# Designing a minibinder for BtrO

Our target is BtrO, the 4-(gamma-L-glutamylamino)butanoyl-[BtrI acyl-carrier protein] monooxygenase from Niallia circulans.

Target sequence: MDNKERNTLYQVVYAISGVTGEDGDELVETFKQGPMEVDKRDFFEIVQRVESLFDCTLDMNLEGPYLIHADEIVTKITKLNV

Starting binder sequence: SLSIDSPVIFRGIVQEFKAGFSEEEIKSMSRDELVSHAIEIIRPFYSDEDFGEEPSEEQIKKLAERVADEVIKRNQ

Every structure and binding effect here is computed; nothing is measured.

## The first helix and the loops

Our first mutant is p.Ser6Thr/p.Gln15Gly/p.Phe51Glu. In the binder's loops, Ser6 hydrogen-bonds to target Gln48, and Phe51 rests against target Lys40 and Arg41. Gln15, in the first helix, lies along target Asn61, Leu62 and Glu63, hydrogen-bonding to Asn61 and the Leu62 backbone.

Swapped into the starting design, these mutations impair predicted binding, so we drop them. The model cannot place this binder with confidence. Glycine removes a hydrogen-bonding side chain and may loosen the helix, but any of the three could be responsible.

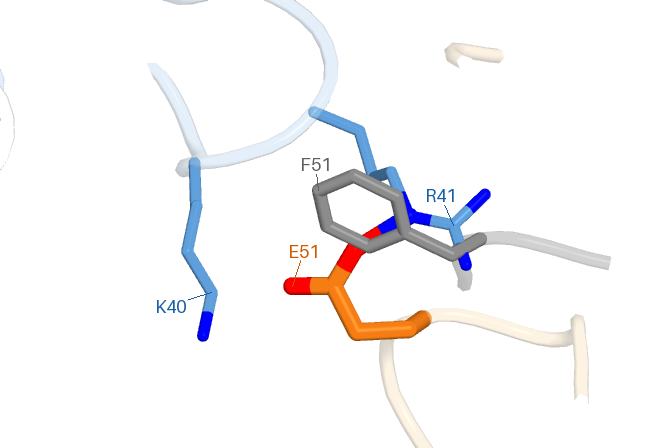
Here is p.Phe51Glu beside target Lys40 and Arg41, with the old side chain gray, the new one orange and target residues blue. Here and below, any dashes link polar atoms that lie close in one sampled model; the text goes by what most predictions agree on, which may be fewer bonds.

Next comes p.Ala19Asn, farther along the first helix, where alanine just grazes target Glu63.

Upon this mutation, the complex is predicted to form far more readily, and this becomes the running best. Yet Asn19 holds no lasting contact with the target. Instead, binder Ile13 and Glu16 settle against target Leu62, and binder Phe45 gains a backbone hydrogen bond to target Lys40, while binder Val8 and Gln15 give up some contacts. The benefit may be indirect, through a reseating of the interface.

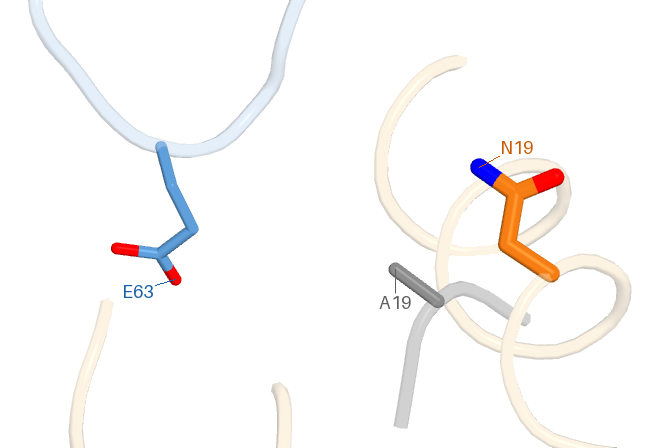
The p.Ala19Asn mutation is shown with target Glu63.

## Arg11 and the aromatic contacts

Now consider p.Ser1His/p.Arg11Ser/p.Phe45Met. Ser1 brushes target Glu45 and Gln48. Arg11, in the first helix, forms a salt bridge with target Glu51, leans on Thr57 and hydrogen-bonds to the Leu58 backbone. Phe45, in the third helix, sits against target Lys40, Phe44 and Leu62 and makes that backbone bond to Lys40.

Following these mutations, the complex shows severely impaired predicted binding, and we keep the running best. No reliable arrangement emerges. Serine lacks arginine's reach and charge, and methionine lacks a flat ring, so either loss could matter.

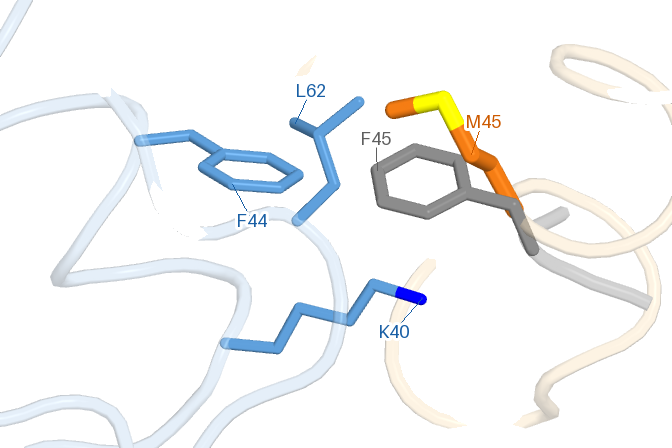
We see p.Phe45Met with target Lys40, Phe44 and Leu62.

What about p.Phe51Gln alone? It replaces the ring that lies against target Lys40 and Arg41.

The prediction flags a possible no-op for affinity, so the running best stands. Gln51 finds no stable partner, and the binder shifts. Its Ser1 and Ser3 gain backbone hydrogen bonds to the target, while its Ile9, Arg11 and Ile13 lose some packing. These changes may offset each other, and the ring appears dispensable.

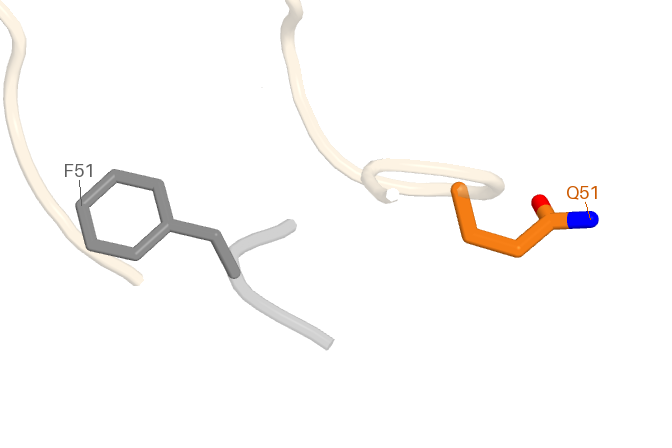
For p.Phe51Gln, the old binder is overlaid on the new pose, with no target residue near enough to draw.

In p.Ser1His/p.Arg11Gly/p.Ile41Val, we change the lightly engaged Ser1, the arginine that meets target Glu51, Thr57 and Leu58, and a third-helix isoleucine that skims target Leu62.

Applied to the running best, this combination strongly disfavors modelled binding, and we set it aside. The binder's placement becomes uncertain. Losing Arg11 is again a plausible cause, although both mutants lacking it also carry His1.

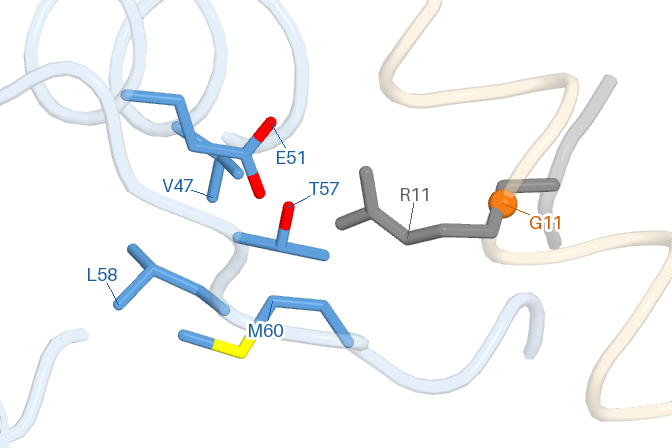
This view shows p.Arg11Gly with target Val47, Glu51, Thr57, Leu58 and Met60.

## Around target Leu62

Take p.Ile13Val/p.Glu16Leu/p.Phe45His. All three original residues touch target Leu62, and Phe45 also engages target Lys40 and Phe44.

Swapped into the running best, these mutations sharply impair predicted binding and are not kept. We have no trustworthy structure to inspect. Altering three neighbors of Leu62 may disrupt the packing around that hydrophobic side chain, but we cannot separate their effects.

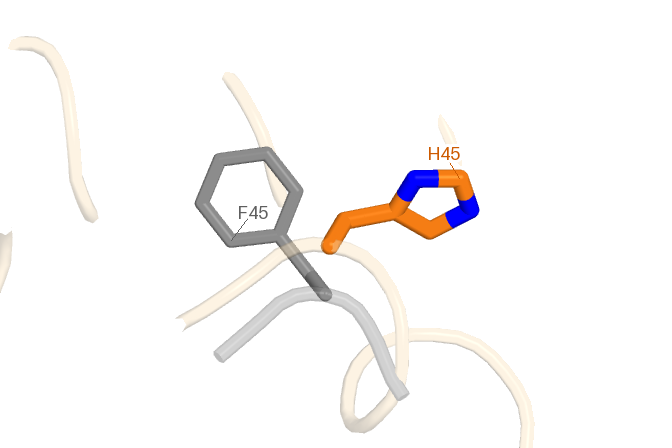
Here p.Phe45His appears with the old binder superimposed on the new pose and no target residue within drawing range.

Our next mutant is p.Ile4Val/p.Glu16Gln/p.Asn19Ala. Glu16 rests on target Leu62, while neither Ile4, in the opening loop, nor Asn19 has a consistent target partner.

Upon these mutations, the complex is predicted to form slightly more readily, and we carry all three forward. Gln16 keeps the Leu62 contact and adds packing and a hydrogen bond with target Glu63. A neutral amide probably suits that acidic neighbor better than another negative charge does. Notice that position 19 is alanine again, so the earlier gain does not require asparagine in this setting.

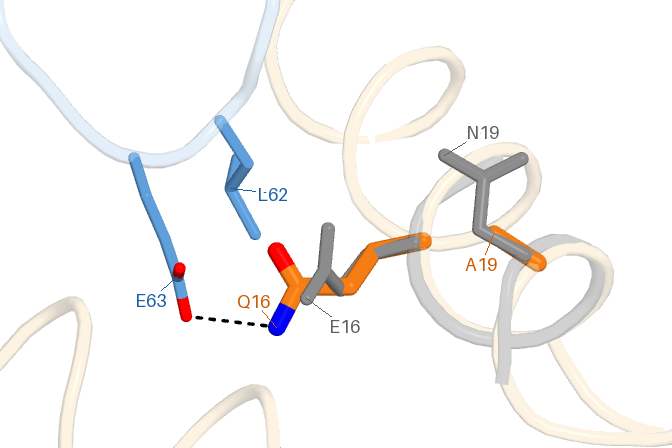
The mutations p.Glu16Gln/p.Asn19Ala are drawn with target Leu62 and Glu63.

## The loops and the third helix

We turn to p.Leu2Tyr. In the opening loop, Leu2 nestles against Arg41, Phe44 and Glu45 on the target's helical surface.

Following this mutation, the complex shows essentially unchanged predicted binding, and leucine stays. Tyr2 touches and hydrogen-bonds to target Arg41 but leaves the other two partners. Elsewhere, binder Ser1, Pro7 and Val8 gain contacts with target Glu45, Gln48 and Phe44, respectively. It looks like an even trade.

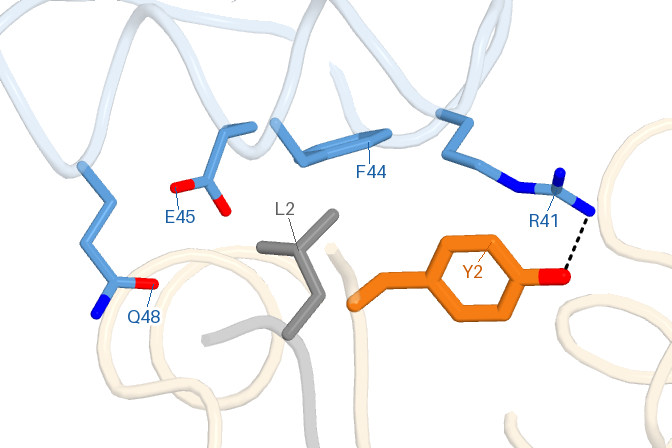
We see p.Leu2Tyr with target Arg41, Phe44, Glu45 and Gln48.

Now p.Lys18Glu/p.Ile41Glu/p.Lys62Arg. The two binder lysines, in the first and fourth helices, have no regular target contact, and Ile41 only grazes target Leu62.

Here the flag is a large predicted affinity loss, so we discard the mutant. None of the new side chains engages the target steadily. Binder Leu2 and Val8 gain packing, but Arg11 loses its bond to the target Leu58 backbone, and Ile13 and Gln16 leave target Leu62. Added negative charge may be unwelcome near this acidic target, or Glu41 may disturb the binder's own packing.

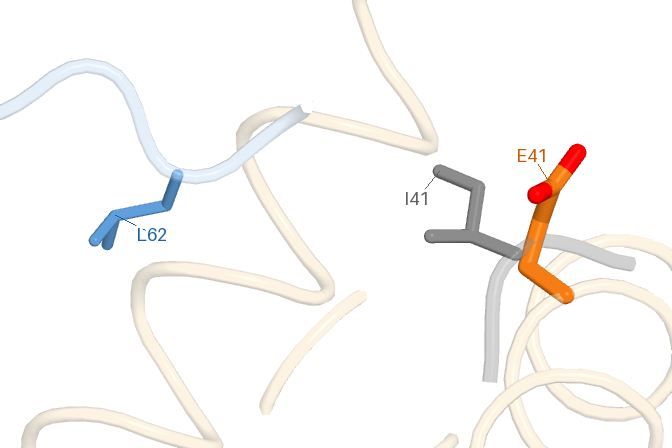
This is p.Ile41Glu with target Leu62.

With p.Phe51Tyr, we add a hydroxyl to the loop ring beside target Lys40 and Arg41.

Applied to the running best, the mutation is about binding-neutral in the prediction, and we retain phenylalanine. Tyr51 keeps both partners, reaches target Asp39 and adds a backbone hydrogen bond to Arg41. However, binder Asp48 loses its salt bridge with target Lys40, and binder Gln16 loses target Leu62. Local gains seem to be paid for elsewhere.

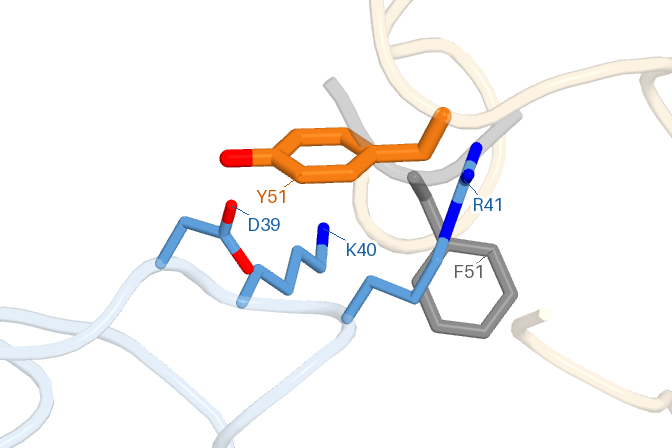
Here is p.Phe51Tyr with target Asp39, Lys40 and Arg41.

Consider p.Pro44Asp/p.Tyr46Phe/p.Ser47Ala. These third-helix residues flank binder Phe45, and none has a persistent target contact.

Swapped into the running best, the trio slightly boosts predicted binding, so we adopt it. Asp44 just brushes target Lys40, and the other two remain unengaged. Binder Leu2 gains contacts with target Glu45 and Gln48, and binder Val8 with target Phe44, while binder Ile13, Gln16 and Phe45 release target Leu62. These contacts do not clearly explain the gain. Replacing proline and introducing alanine may steady the helix.

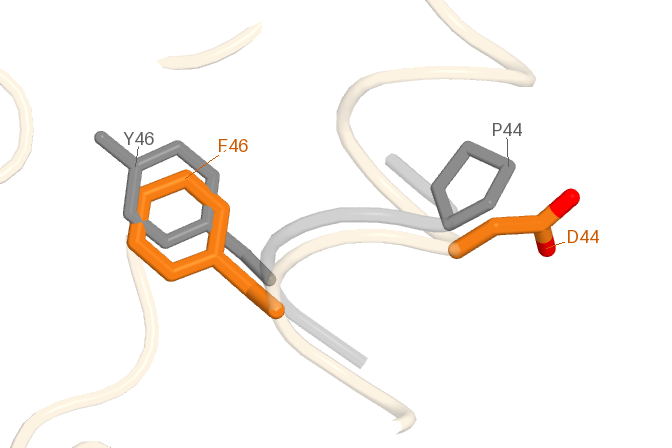
The mutations p.Pro44Asp/p.Tyr46Phe are shown, with no target residue close enough to include.

## The target loop from Thr57 to Glu63

Next is p.Ser1Asn/p.Gln15Arg/p.Phe45Trp. Ser1 now makes backbone hydrogen bonds to target Glu45 and Gln48. Gln15 bonds to the target backbone at Met60 and Leu62 and lies against Leu62 and Glu63. Phe45 still meets target Lys40 and Phe44.

Upon these mutations, the complex is predicted to form far less readily, and the running best is unchanged. The model finds no convincing way to dock it. Arginine and tryptophan are both larger than the residues they replace, so crowding is one possibility.

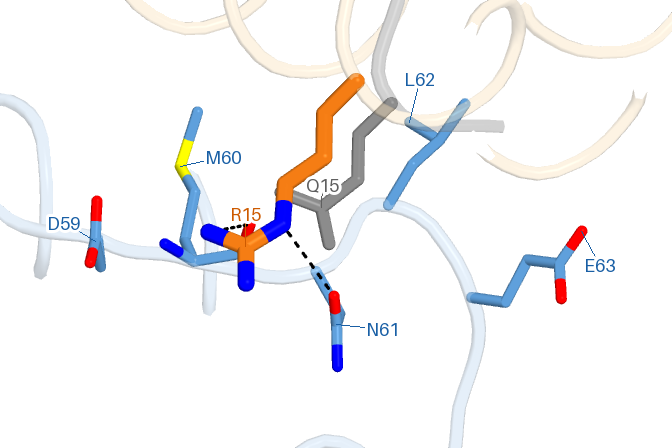
This view places p.Gln15Arg alongside target Asp59 through Glu63.

Then we have p.Arg11Phe/p.Gln15Val/p.Asp50Glu. Arg11 holds target Glu51, Thr57 and Leu58, Gln15 holds target Met60, Leu62 and Glu63, and the loop residue Asp50 scarcely reaches target Arg41.

Following these mutations, the complex shows greatly impaired computed binding, and we leave them behind. There is no dependable bound structure. Neither phenylalanine nor valine offers side-chain hydrogen bonds, which probably weakens the grip on the target loop.

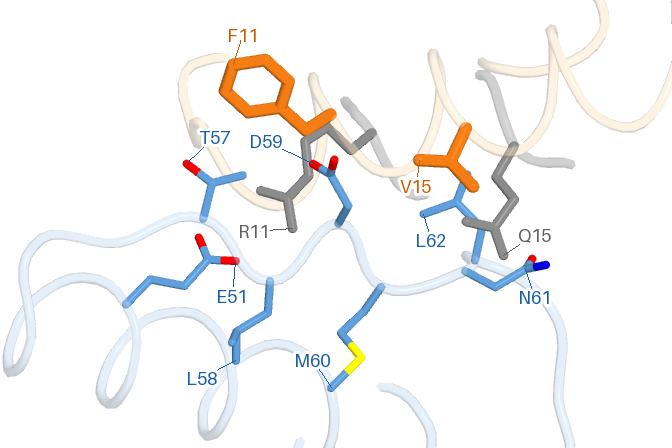
We see p.Arg11Phe/p.Gln15Val with target Glu51 and Thr57 through Leu62.

In p.Arg11Phe/p.Gln15Val/p.Ala19Asn, the same two loop-binding residues change along with Ala19, which lightly touches target Glu63.

The flag is a large predicted affinity loss, and we keep the running best. Phe11 rests on target Thr57, Val15 touches target Glu63, and Asn19 hydrogen-bonds to Glu63. But the Glu51 salt bridge and the bonds to the loop's backbone are gone, and some contacts with target Lys40 and Arg41 also disappear. Two similar outcomes cast suspicion on the shared pair, without telling us which mutation matters more.

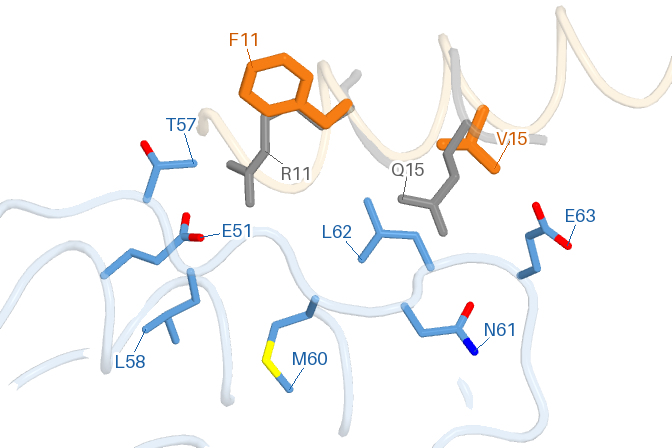
Here p.Arg11Phe/p.Gln15Val appears with target Glu51, Thr57, Leu58 and Met60 through Glu63.

## The whole interface

Our best design overall is p.Ile4Val/p.Glu16Gln/p.Pro44Asp/p.Tyr46Phe/p.Ser47Ala. Its predicted binding is far better than the starting design's, with moderate confidence in the interface.

Final binder sequence: SLSVDSPVIFRGIVQQFKAGFSEEEIKSMSRDELVSHAIEIIRDFFADEDFGEEPSEEQIKKLAERVADEVIKRNQ

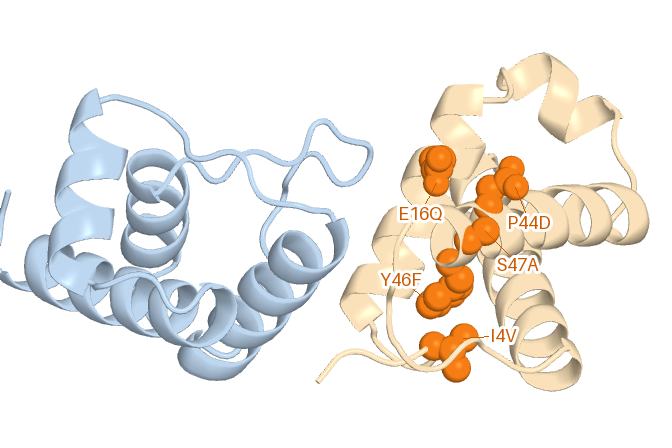
The final complex shows the target in pale blue, the binder in pale orange and the side chains that differ from the start as orange spheres.

So what does this target want? The predictions favor long polar side chains facing its loop: binder Arg11 for target Glu51 and the Leu58 backbone, and binder Gln15 for the Met60 and Leu62 backbone. Around target Phe44, they favor hydrophobic packing from binder Leu2, Val8 and Phe45. Binder Ser1 and Ser6 add hydrogen bonds to the target helix, and binder Asp48 pairs with target Lys40.

There is some freedom on the binder: position 2 tolerates tyrosine, and position 51 accepts glutamine or tyrosine. Neutral Gln16 and the revised third helix each belong to a combination with a slight predicted benefit.

The predictions disfavor mutants that replace binder Arg11, Gln15 or Phe45, or put glutamates at positions 18 and 41. Each of those warnings comes from several mutations made together, so the role of any single residue remains an inference.